A glutamate on a helix of the heme-degrading monooxygenase HmoA, from Streptosporangiales, marks the site explored here: aromatic, basic and aliphatic side chains of a 90-residue minibinder all gather around it. Beside it lies a hydrophobic pocket formed by the target's helices and strands.

Target sequence: MSVRMMLFSFVDPEREQEFEAAFSKVRERVATMPGHIRDELLRLEGVSGSYVLISEWEKREQFTEWLESPAHDSMTAEMRPYFVRPSEMRFYSLRVPSSRG

Starting binder: SNGIKFTKEEMKEIARLIVRAVKNGEMSDEEMKEILLYLVKRQYKVLRKQLEKLLKEAKDPKEKEIAEEMLNFAIMVVYVQGLPEDDDEQ

Folding the sequences together gives this model.
């Protein structure tokens, strides 16, 4: 059963474009990992600096294995300077997938 | 620094004590997160495994909620800040 990790993050409002570019680079690197499906970055409409990063994996265990590998540290390091306060993380199981192709 | 390292059994008991203290209002959410950050920076993998065990074993809905919050916070710290250099589970 696939899982979606959601990271609710607060980023320096003056550096949103830099953060979004950093996310794109991180996404390219993570895409090569076993079980990784997709990453998306959403910004709350009307609110600068408030984001949700969504990372989808085939199995929760594959996310954990990546997170705990040396590869994770180097892959996500580019995003770290932009966070300005503690993030919140939640995991959701995909129960009703899209049926459209 | 070479801080004291806890065994799996000690870590599980520490995590259980934190859950109880938060549930009983004896520890604030901020105090909980400060302690968790200390543990994550020293022994994330041990902490994660014991929190997963507590989450599976919890019968009280409030204790389950707190254990899940603790686990998700620990995972968030590693995701955002990276894996501690000498995180020794082995």
């Amino acid at each position: 059963m696939s899982v979606r990790m959601m990271l609710f993050s607060f980023v320096d409002p003056e550096r949103e474009q830099e953060f979004e570019a950093a996310f794109s680079k991180v996404r390219e690197r993570v895409a090569t990992m076993p079980g990784h499906i997709r990453d998306e970055l959403l910004r709350l409409e009307g609110v600068s600096g408030s984001y949700v990063l969504i990372s989808e994996w085939e199995k929760r265990e594959q996310f954990t294995e990546w997170l705990e590998s040396p590869a994770h540290d180097s892959m996500t390091a580019e995003m770290r300077p932009y966070f300005v306060r503690p993030s919140e993380m939640r995991f959701y199981s995909l129960r009703v997938p899209s049926s459209r192709g | 620094s070479n801080g004291i390292k806890f065994t799996k059994e000690e870590m599980k008991e520490i995590a259980r004590l934190i859950v109880r203290a938060v549930k009983n209002g004896e520890m604030s959410d901020e105090e909980m997160k400060e302690i968790l950050l200390y543990l994550v920076k020293r022994q994330y993998k041990v902490l994660r495994k014991q929190l997963e065990k507590l989450l599976k074993e919890a019968k009280d809905p409030k204790e389950k909620e707190i254990a899940e919050e603790m686990l998700n916070f620990a995972i968030m710290v590693v995701y955002v800040q990276g894996l501690p250099e000498d995180d020794d589970e082995q």

All structures here are computed, and each effect reflects how a model rates the predicted interface, with nothing measured.

That glutamate is target Glu68. Tyr44, Lys45 and Arg48 reach it from the binder's helix 3, and Leu83 from the loop after helix 4. Helix 4 lays Ile75, Met76, Val78, Tyr79 and Val80 along the hydrophobic surface, with Tyr79 in the pocket lined by target Met5, Leu7, Phe63, Trp66, Leu67 and Met89. Every mutation is in the binder, and each mutant is built on and compared with the best design so far, the incumbent.

## Mutant 1: position 83

Leu83 to Pro leaves predicted binding about the same. The leucine rests against target Glu68, whereas the proline meets target Asp73. This loop seems able to trade one peripheral contact for another, and the starting design remains the incumbent.

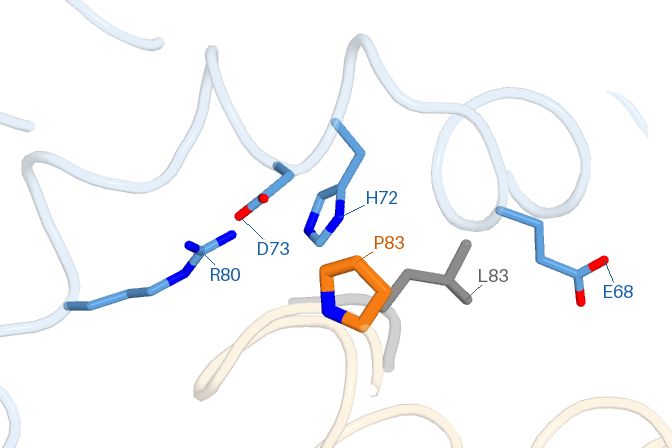
Leu83 to Pro, with the old side chain gray, the new one orange, and target Glu68, His72, Asp73 and Arg80 blue. Each close-up shows one of several predicted models, with close polar atoms joined by dashes; a bond that most other predictions lack is treated as absent in the text.

## Mutant 2: positions 48 and 72

Arg48 to Gly with Asn72 to Phe is predicted to impair binding severely, and the binder can no longer be placed reliably. Glycine cannot supply the arginine's salt bridge to target Glu68 or its packing on target Thr64. Phenylalanine adds bulk where the asparagine only grazes target Arg60, Met89, Arg90 and Phe91. Either change could be responsible.

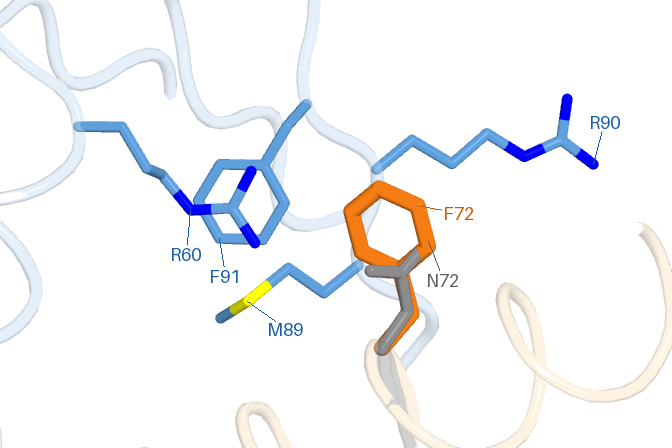
Asn72 to Phe, laid onto the incumbent's pose, with target Arg60, Met89, Arg90 and Phe91.

## Mutant 3: positions 76 and 81

Predicted binding holds steady with Met76 to Gln and Gln81 to His, both in helix 4. Gln76 keeps the contact with target Met89 but gives up target Ser87, while His81, like the glutamine before it, only brushes target Arg80. Neither mutation is kept.

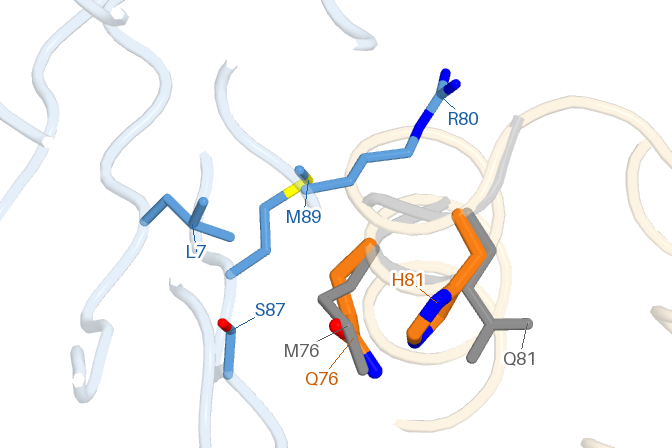
Met76 to Gln and Gln81 to His, with target Leu7, Arg80, Ser87 and Met89.

## Mutant 4: positions 78 and 81

Together, Val78 to Ile and Gln81 to Met are predicted to impair binding greatly. No dependable complex emerges. Val78 sits against target Leu67, where an extra carbon might crowd the fit, and methionine removes a polar group near target Arg80, but the two effects cannot be separated.

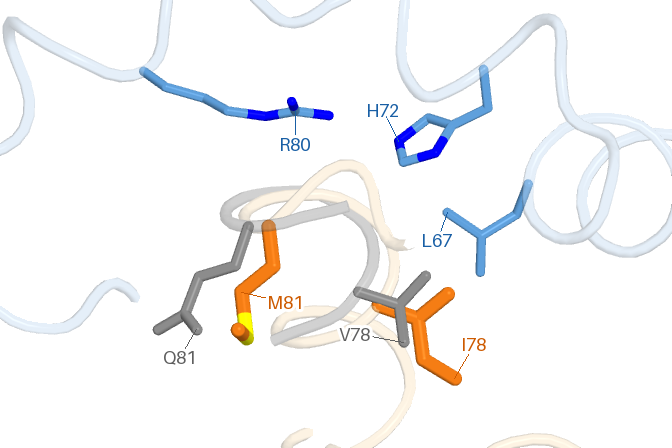
Val78 to Ile and Gln81 to Met, laid onto the incumbent's pose, with target Leu67, His72 and Arg80.

## Mutant 5: position 76

Met76 to Gln alone makes no appreciable difference to predicted binding. Again the contact with target Ser87 goes and that with target Met89 stays. Glutamine has a similar reach to methionine, which may be enough here. The incumbent keeps Met76.

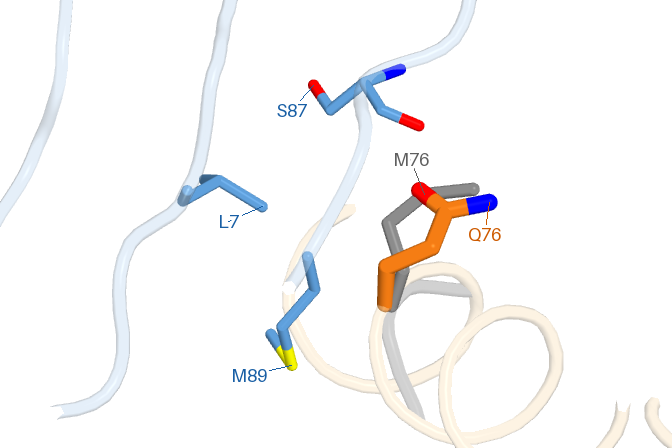
Met76 to Gln, with target Leu7, Ser87 and Met89.

## Mutant 6: positions 45 and 81

Lys45 to Arg with Gln81 to Asn is predicted to improve binding. Where the lysine merely leans on target Glu68, the arginine forms a salt bridge with it and a hydrogen bond to its backbone. Arginine's broad guanidinium group can donate in several directions at once, which suits this double role. Asn81 only skims target Asp73 and Arg80, so Arg45 is the more visible change, though its share is not isolated. Both mutations enter the new incumbent.

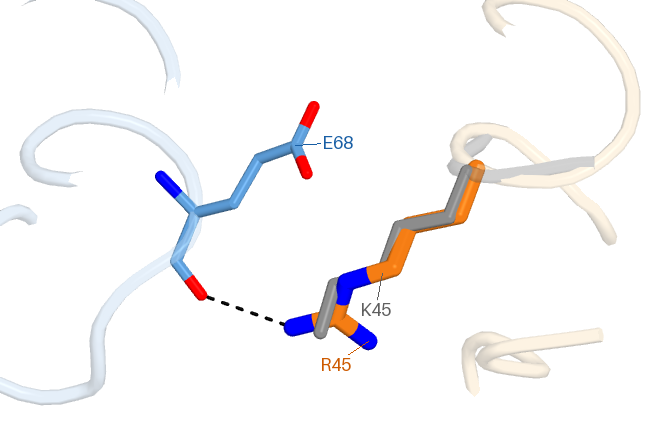
Lys45 to Arg, with target Glu68.

## Mutant 7: position 44

Tyr44 to Pro is predicted to impair binding sharply, leaving no trustworthy arrangement of the two chains. In the incumbent, the tyrosine both lies against target Glu68 and hydrogen bonds to it. Proline offers neither the aromatic ring nor the hydroxyl and, lacking a backbone amide hydrogen, probably distorts helix 3 as well.

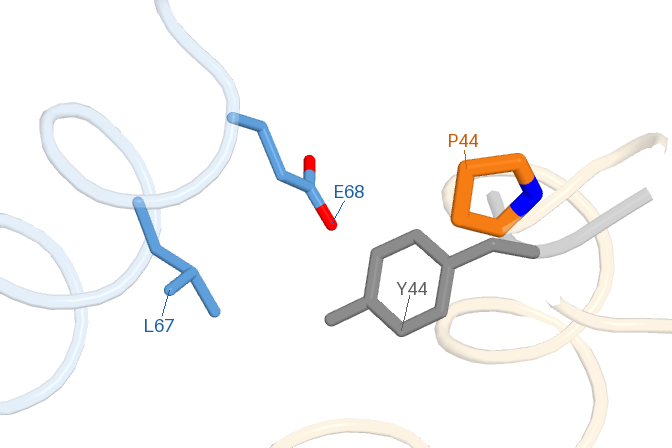
Tyr44 to Pro, with target Leu67 and Glu68.

## Mutant 8: position 79

With Tyr79 to Lys, predicted binding is badly impaired and the binder's placement becomes uncertain. The tyrosine ring fills the pocket among target Phe63, Trp66 and their aliphatic neighbours. Lysine would put a thin, charged chain there, presumably losing packing while paying to bury a charge.

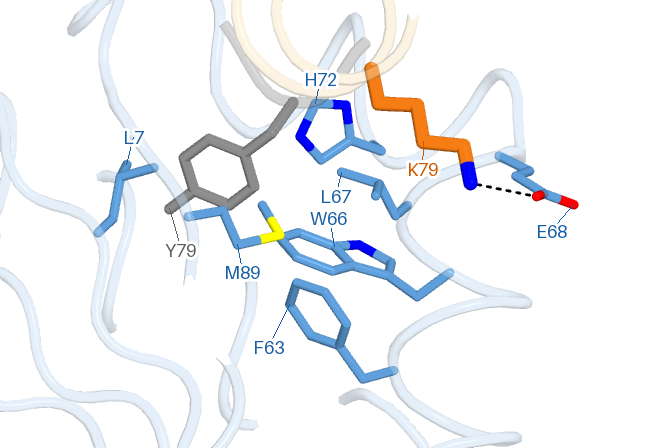
Tyr79 to Lys, with target Leu7, Phe63, Trp66, Leu67, Glu68, His72 and Met89.

## Mutant 9: positions 78 and 82

Val78 to Ile with Gly82 to Asp is predicted to impair binding heavily, and no credible complex is found. Gly82 lies in the loop at the fringe of target His72, Asp73 and Arg80, where a new carboxylate might be repelled by the target's aspartate. Both mutants containing Ile78 fare poorly, which casts suspicion on it, but neither tests it alone.

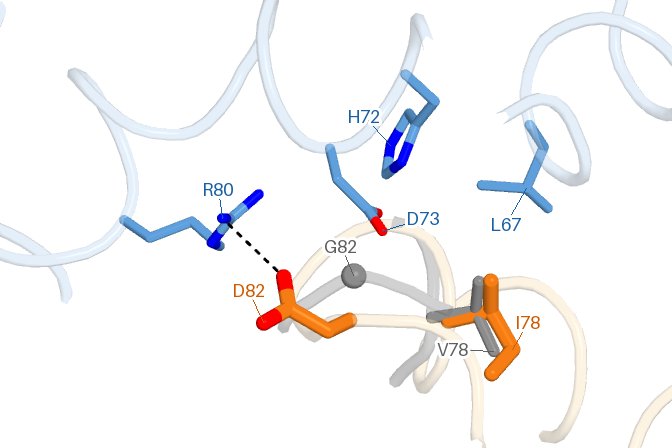
Val78 to Ile and Gly82 to Asp, with target Leu67, His72, Asp73 and Arg80.

## Mutant 10: positions 44 and 71

A large impairment of binding is predicted for Tyr44 to Met with Leu71 to Asn. Met44 still touches target Glu68 but cannot replace the hydroxyl's hydrogen bond. On helix 4, Asn71 stays as marginal to target Arg60 as the leucine.

Farther along, the backbones of binder Tyr79 and Val80 lose their hydrogen bonds to target His72 and Arg80. The binder's own Glu68 and Asn72 gain polar links to target Arg60, and its Ile75 reaches target Leu67, but these gains apparently do not compensate.

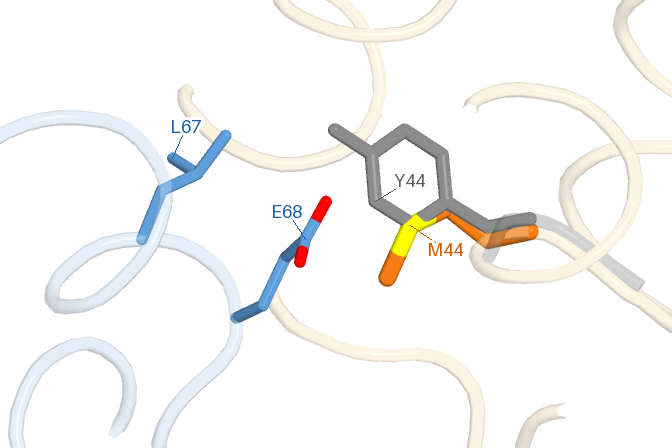
Tyr44 to Met, with target Leu67 and Glu68.

## Mutant 11: position 45

Arg45 to Trp is predicted to impair binding greatly. Tryptophan lies against target Glu68 without the salt bridge or the bond to its backbone. Binder Val80 also loses its backbone bond to target Arg80, despite new packing on target Leu7 and Asp73. Bulk appears a poor substitute for charge and well-placed donors here.

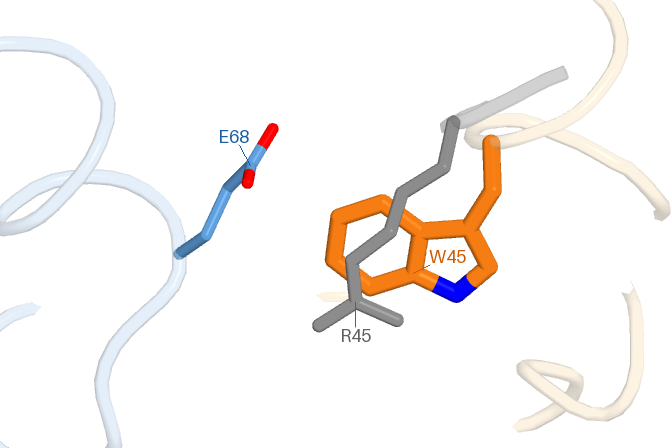
Arg45 to Trp, with target Glu68.

## Mutant 12: positions 45 and 79

Combining Arg45 to Asn with Tyr79 to Phe is predicted to impair binding severely. The short, neutral asparagine hardly reaches target Glu68. Phe79 keeps the pocket contacts, but the binder's backbone bonds to target His72 and Arg80 disappear, as does the packing of Ile75 on target Phe63. The lost salt bridge is a plausible cause, as in the previous mutant, though this pair cannot settle it.

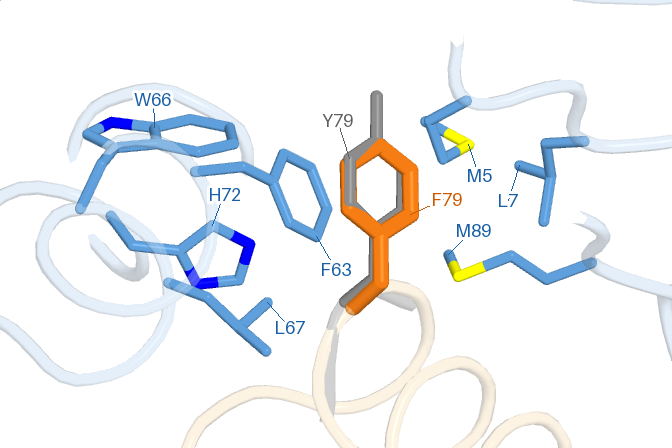
Tyr79 to Phe, with target Met5, Leu7, Phe63, Trp66, Leu67, His72 and Met89.

## Mutant 13: position 75

Ile75 to Gln is predicted to improve binding, and joins the incumbent. The isoleucine nestles against target Phe63, Met89 and Phe91. Glutamine instead hydrogen bonds to target Arg60 and Thr64 while resting on target Leu67. Target Arg60 also gains a salt bridge from binder Glu68, packing from Leu71 and a hydrogen bond from Asn72.

A position with hydrophobic neighbours can thus have polar partners within reach. Engaging them seems to settle this stretch of helix 4 against the target.

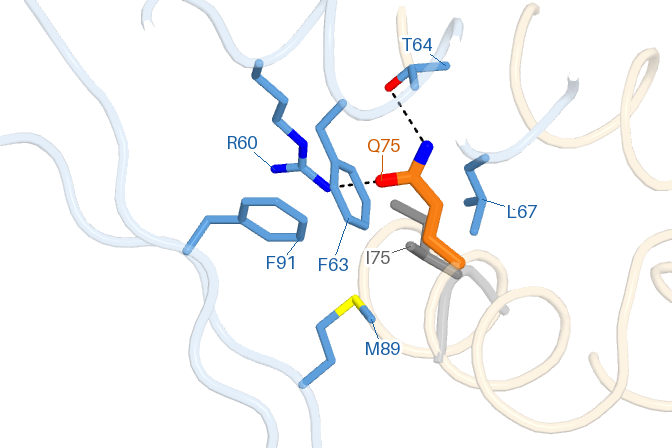
Ile75 to Gln, with target Arg60, Phe63, Thr64, Leu67, Met89 and Phe91.

## Mutant 14: positions 48 and 75

Arg48 to Ala with Gln75 to Ile is predicted to impair binding by a wide margin. Alanine falls short of target Thr64 and Glu68, and isoleucine swaps the glutamine's hydrogen bonds for its former hydrophobic contacts. Binder Tyr44 loses its bond to target Glu68, and binder Glu68 and Leu71 release target Arg60. Both helices lose contacts, so both mutations may contribute.

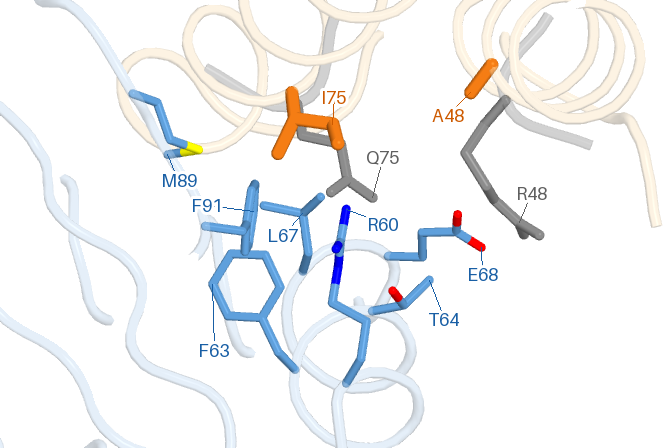
Arg48 to Ala and Gln75 to Ile, with target Arg60, Phe63, Thr64, Leu67, Glu68, Met89 and Phe91.

## Mutant 15: positions 44 and 48

For Tyr44 to Phe with Arg48 to Gly, the prediction is impaired binding. Phe44 lies against target Leu67 and Glu68 but has no hydroxyl to donate, and Gly48 makes no lasting contact. Binder Arg45, although unchanged, loses its salt bridge too, suggesting that the side chains around target Glu68 support one another.

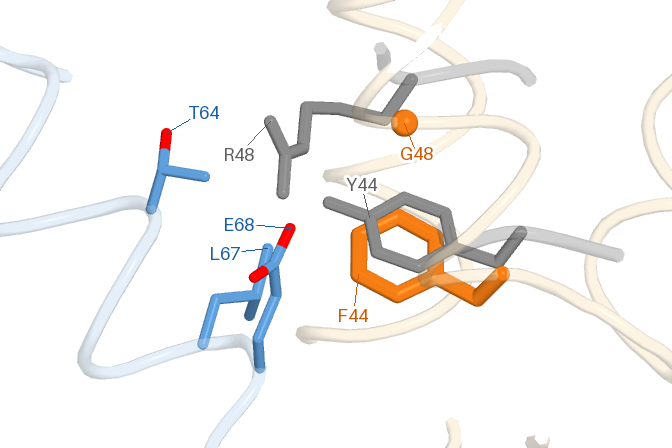
Tyr44 to Phe and Arg48 to Gly, with target Thr64, Leu67 and Glu68.

## Mutant 16: positions 71 and 82

Leu71 to Trp and Gly82 to Thr are together predicted to impair binding drastically, with no reliable docking left to inspect. Tryptophan may be too large for the leucine's place against target Arg60, or threonine may restrict a loop conformation that glycine allows. Both explanations remain conjecture.

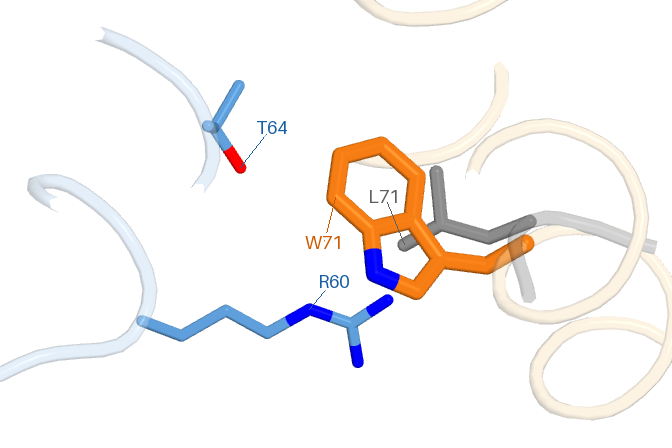
Leu71 to Trp, laid onto the incumbent's pose, with target Arg60 and Thr64.

## Mutant 17: position 48

By itself, Arg48 to Ala is predicted to impair binding greatly. Its contacts with target Thr64 and Glu68 vanish, along with binder Arg45's salt bridge and Leu71's packing on target Arg60. This isolates Arg48, which appears to steady contacts beyond its own. The contacts do not clearly explain why losing it costs less in mutant 15.

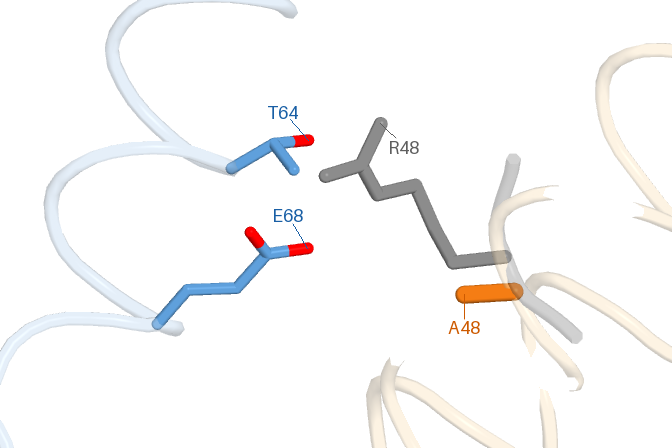
Arg48 to Ala, with target Thr64 and Glu68.

## Mutant 18: position 69

Glu69 to Lys is predicted to leave binding essentially unchanged. Neither side chain at this helix 4 position holds a contact with the target, which probably explains why even a charge reversal is tolerated. The incumbent keeps Glu69.

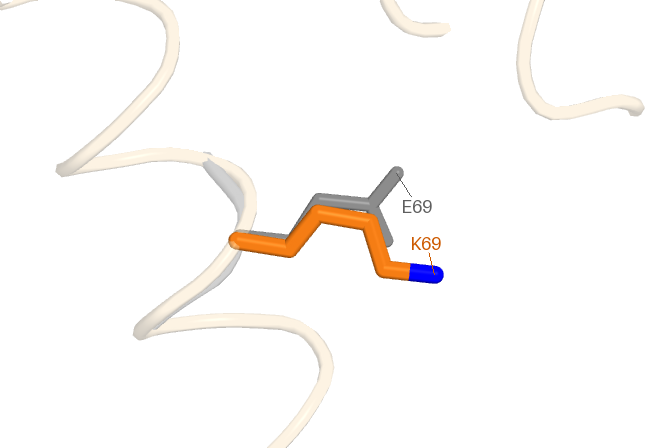
Glu69 to Lys, with no target residue near enough to draw.

## Mutant 19: position 79

On its own, Tyr79 to Phe is predicted to improve binding, and is carried forward. The ring keeps its pocket neighbours except target Met79, which the tyrosine touches in the incumbent. Its backbone now hydrogen bonds to target Thr76 as well as His72.

Shedding the hydroxyl may let the ring sit more comfortably in a nonpolar pocket. This points to Arg45 to Asn as the liability in mutant 12, although that mutant also lacks Gln75.

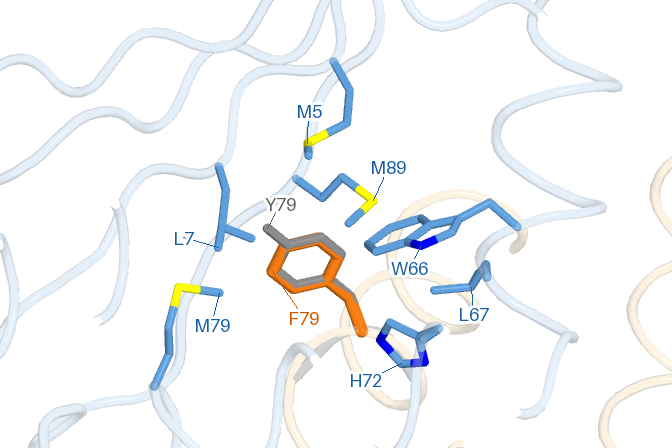
Tyr79 to Phe, with target Met5, Leu7, Trp66, Leu67, His72, Met79 and Met89.

## The resulting design

Mutant 19 is the best design overall and is predicted to bind far better than the starting binder. It carries Lys45 to Arg, Ile75 to Gln, Tyr79 to Phe and Gln81 to Asn.

Final binder: SNGIKFTKEEMKEIARLIVRAVKNGEMSDEEMKEILLYLVKRQYRVLRKQLEKLLKEAKDPKEKEIAEEMLNFAQMVVFVNGLPEDDDEQ

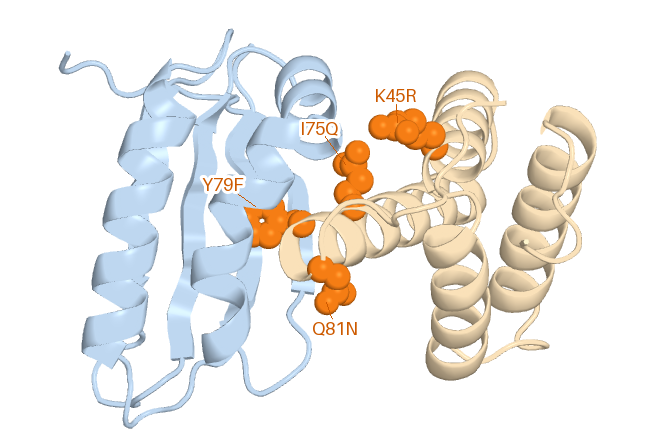
The whole final complex, with the target pale blue, the binder pale orange, and side chains that differ from the start as orange spheres.

## What this target wants

Around target Glu68, the predictions favor positive charge and hydrogen-bond donors from helix 3: arginines at binder positions 45 and 48, with tyrosine at 44. In the hydrophobic pocket they favor an aromatic ring at binder position 79, with phenylalanine preferred in the final setting. At the pocket's edge they favor glutamine at 75, bonding to target Arg60 and Thr64, while binder Glu68, Leu71 and Asn72 gather around that same arginine.

Binder Val78 and Val80 add packing on target Leu67 and Phe83, and the backbone at the end of helix 4 and in the following loop bonds to target His72, Asp73, Thr76 and Arg80. Binder positions 69, 76, 81 and 83 each tolerate some change.

The predictions argue against proline at 44, tryptophan at 45, trimming the arginine at 48, and lysine in the pocket. Methionine at 44, asparagine at 45, replacements for Leu71, and larger residues at 78 or 82 also deserve caution, though the evidence against them comes only from paired mutations.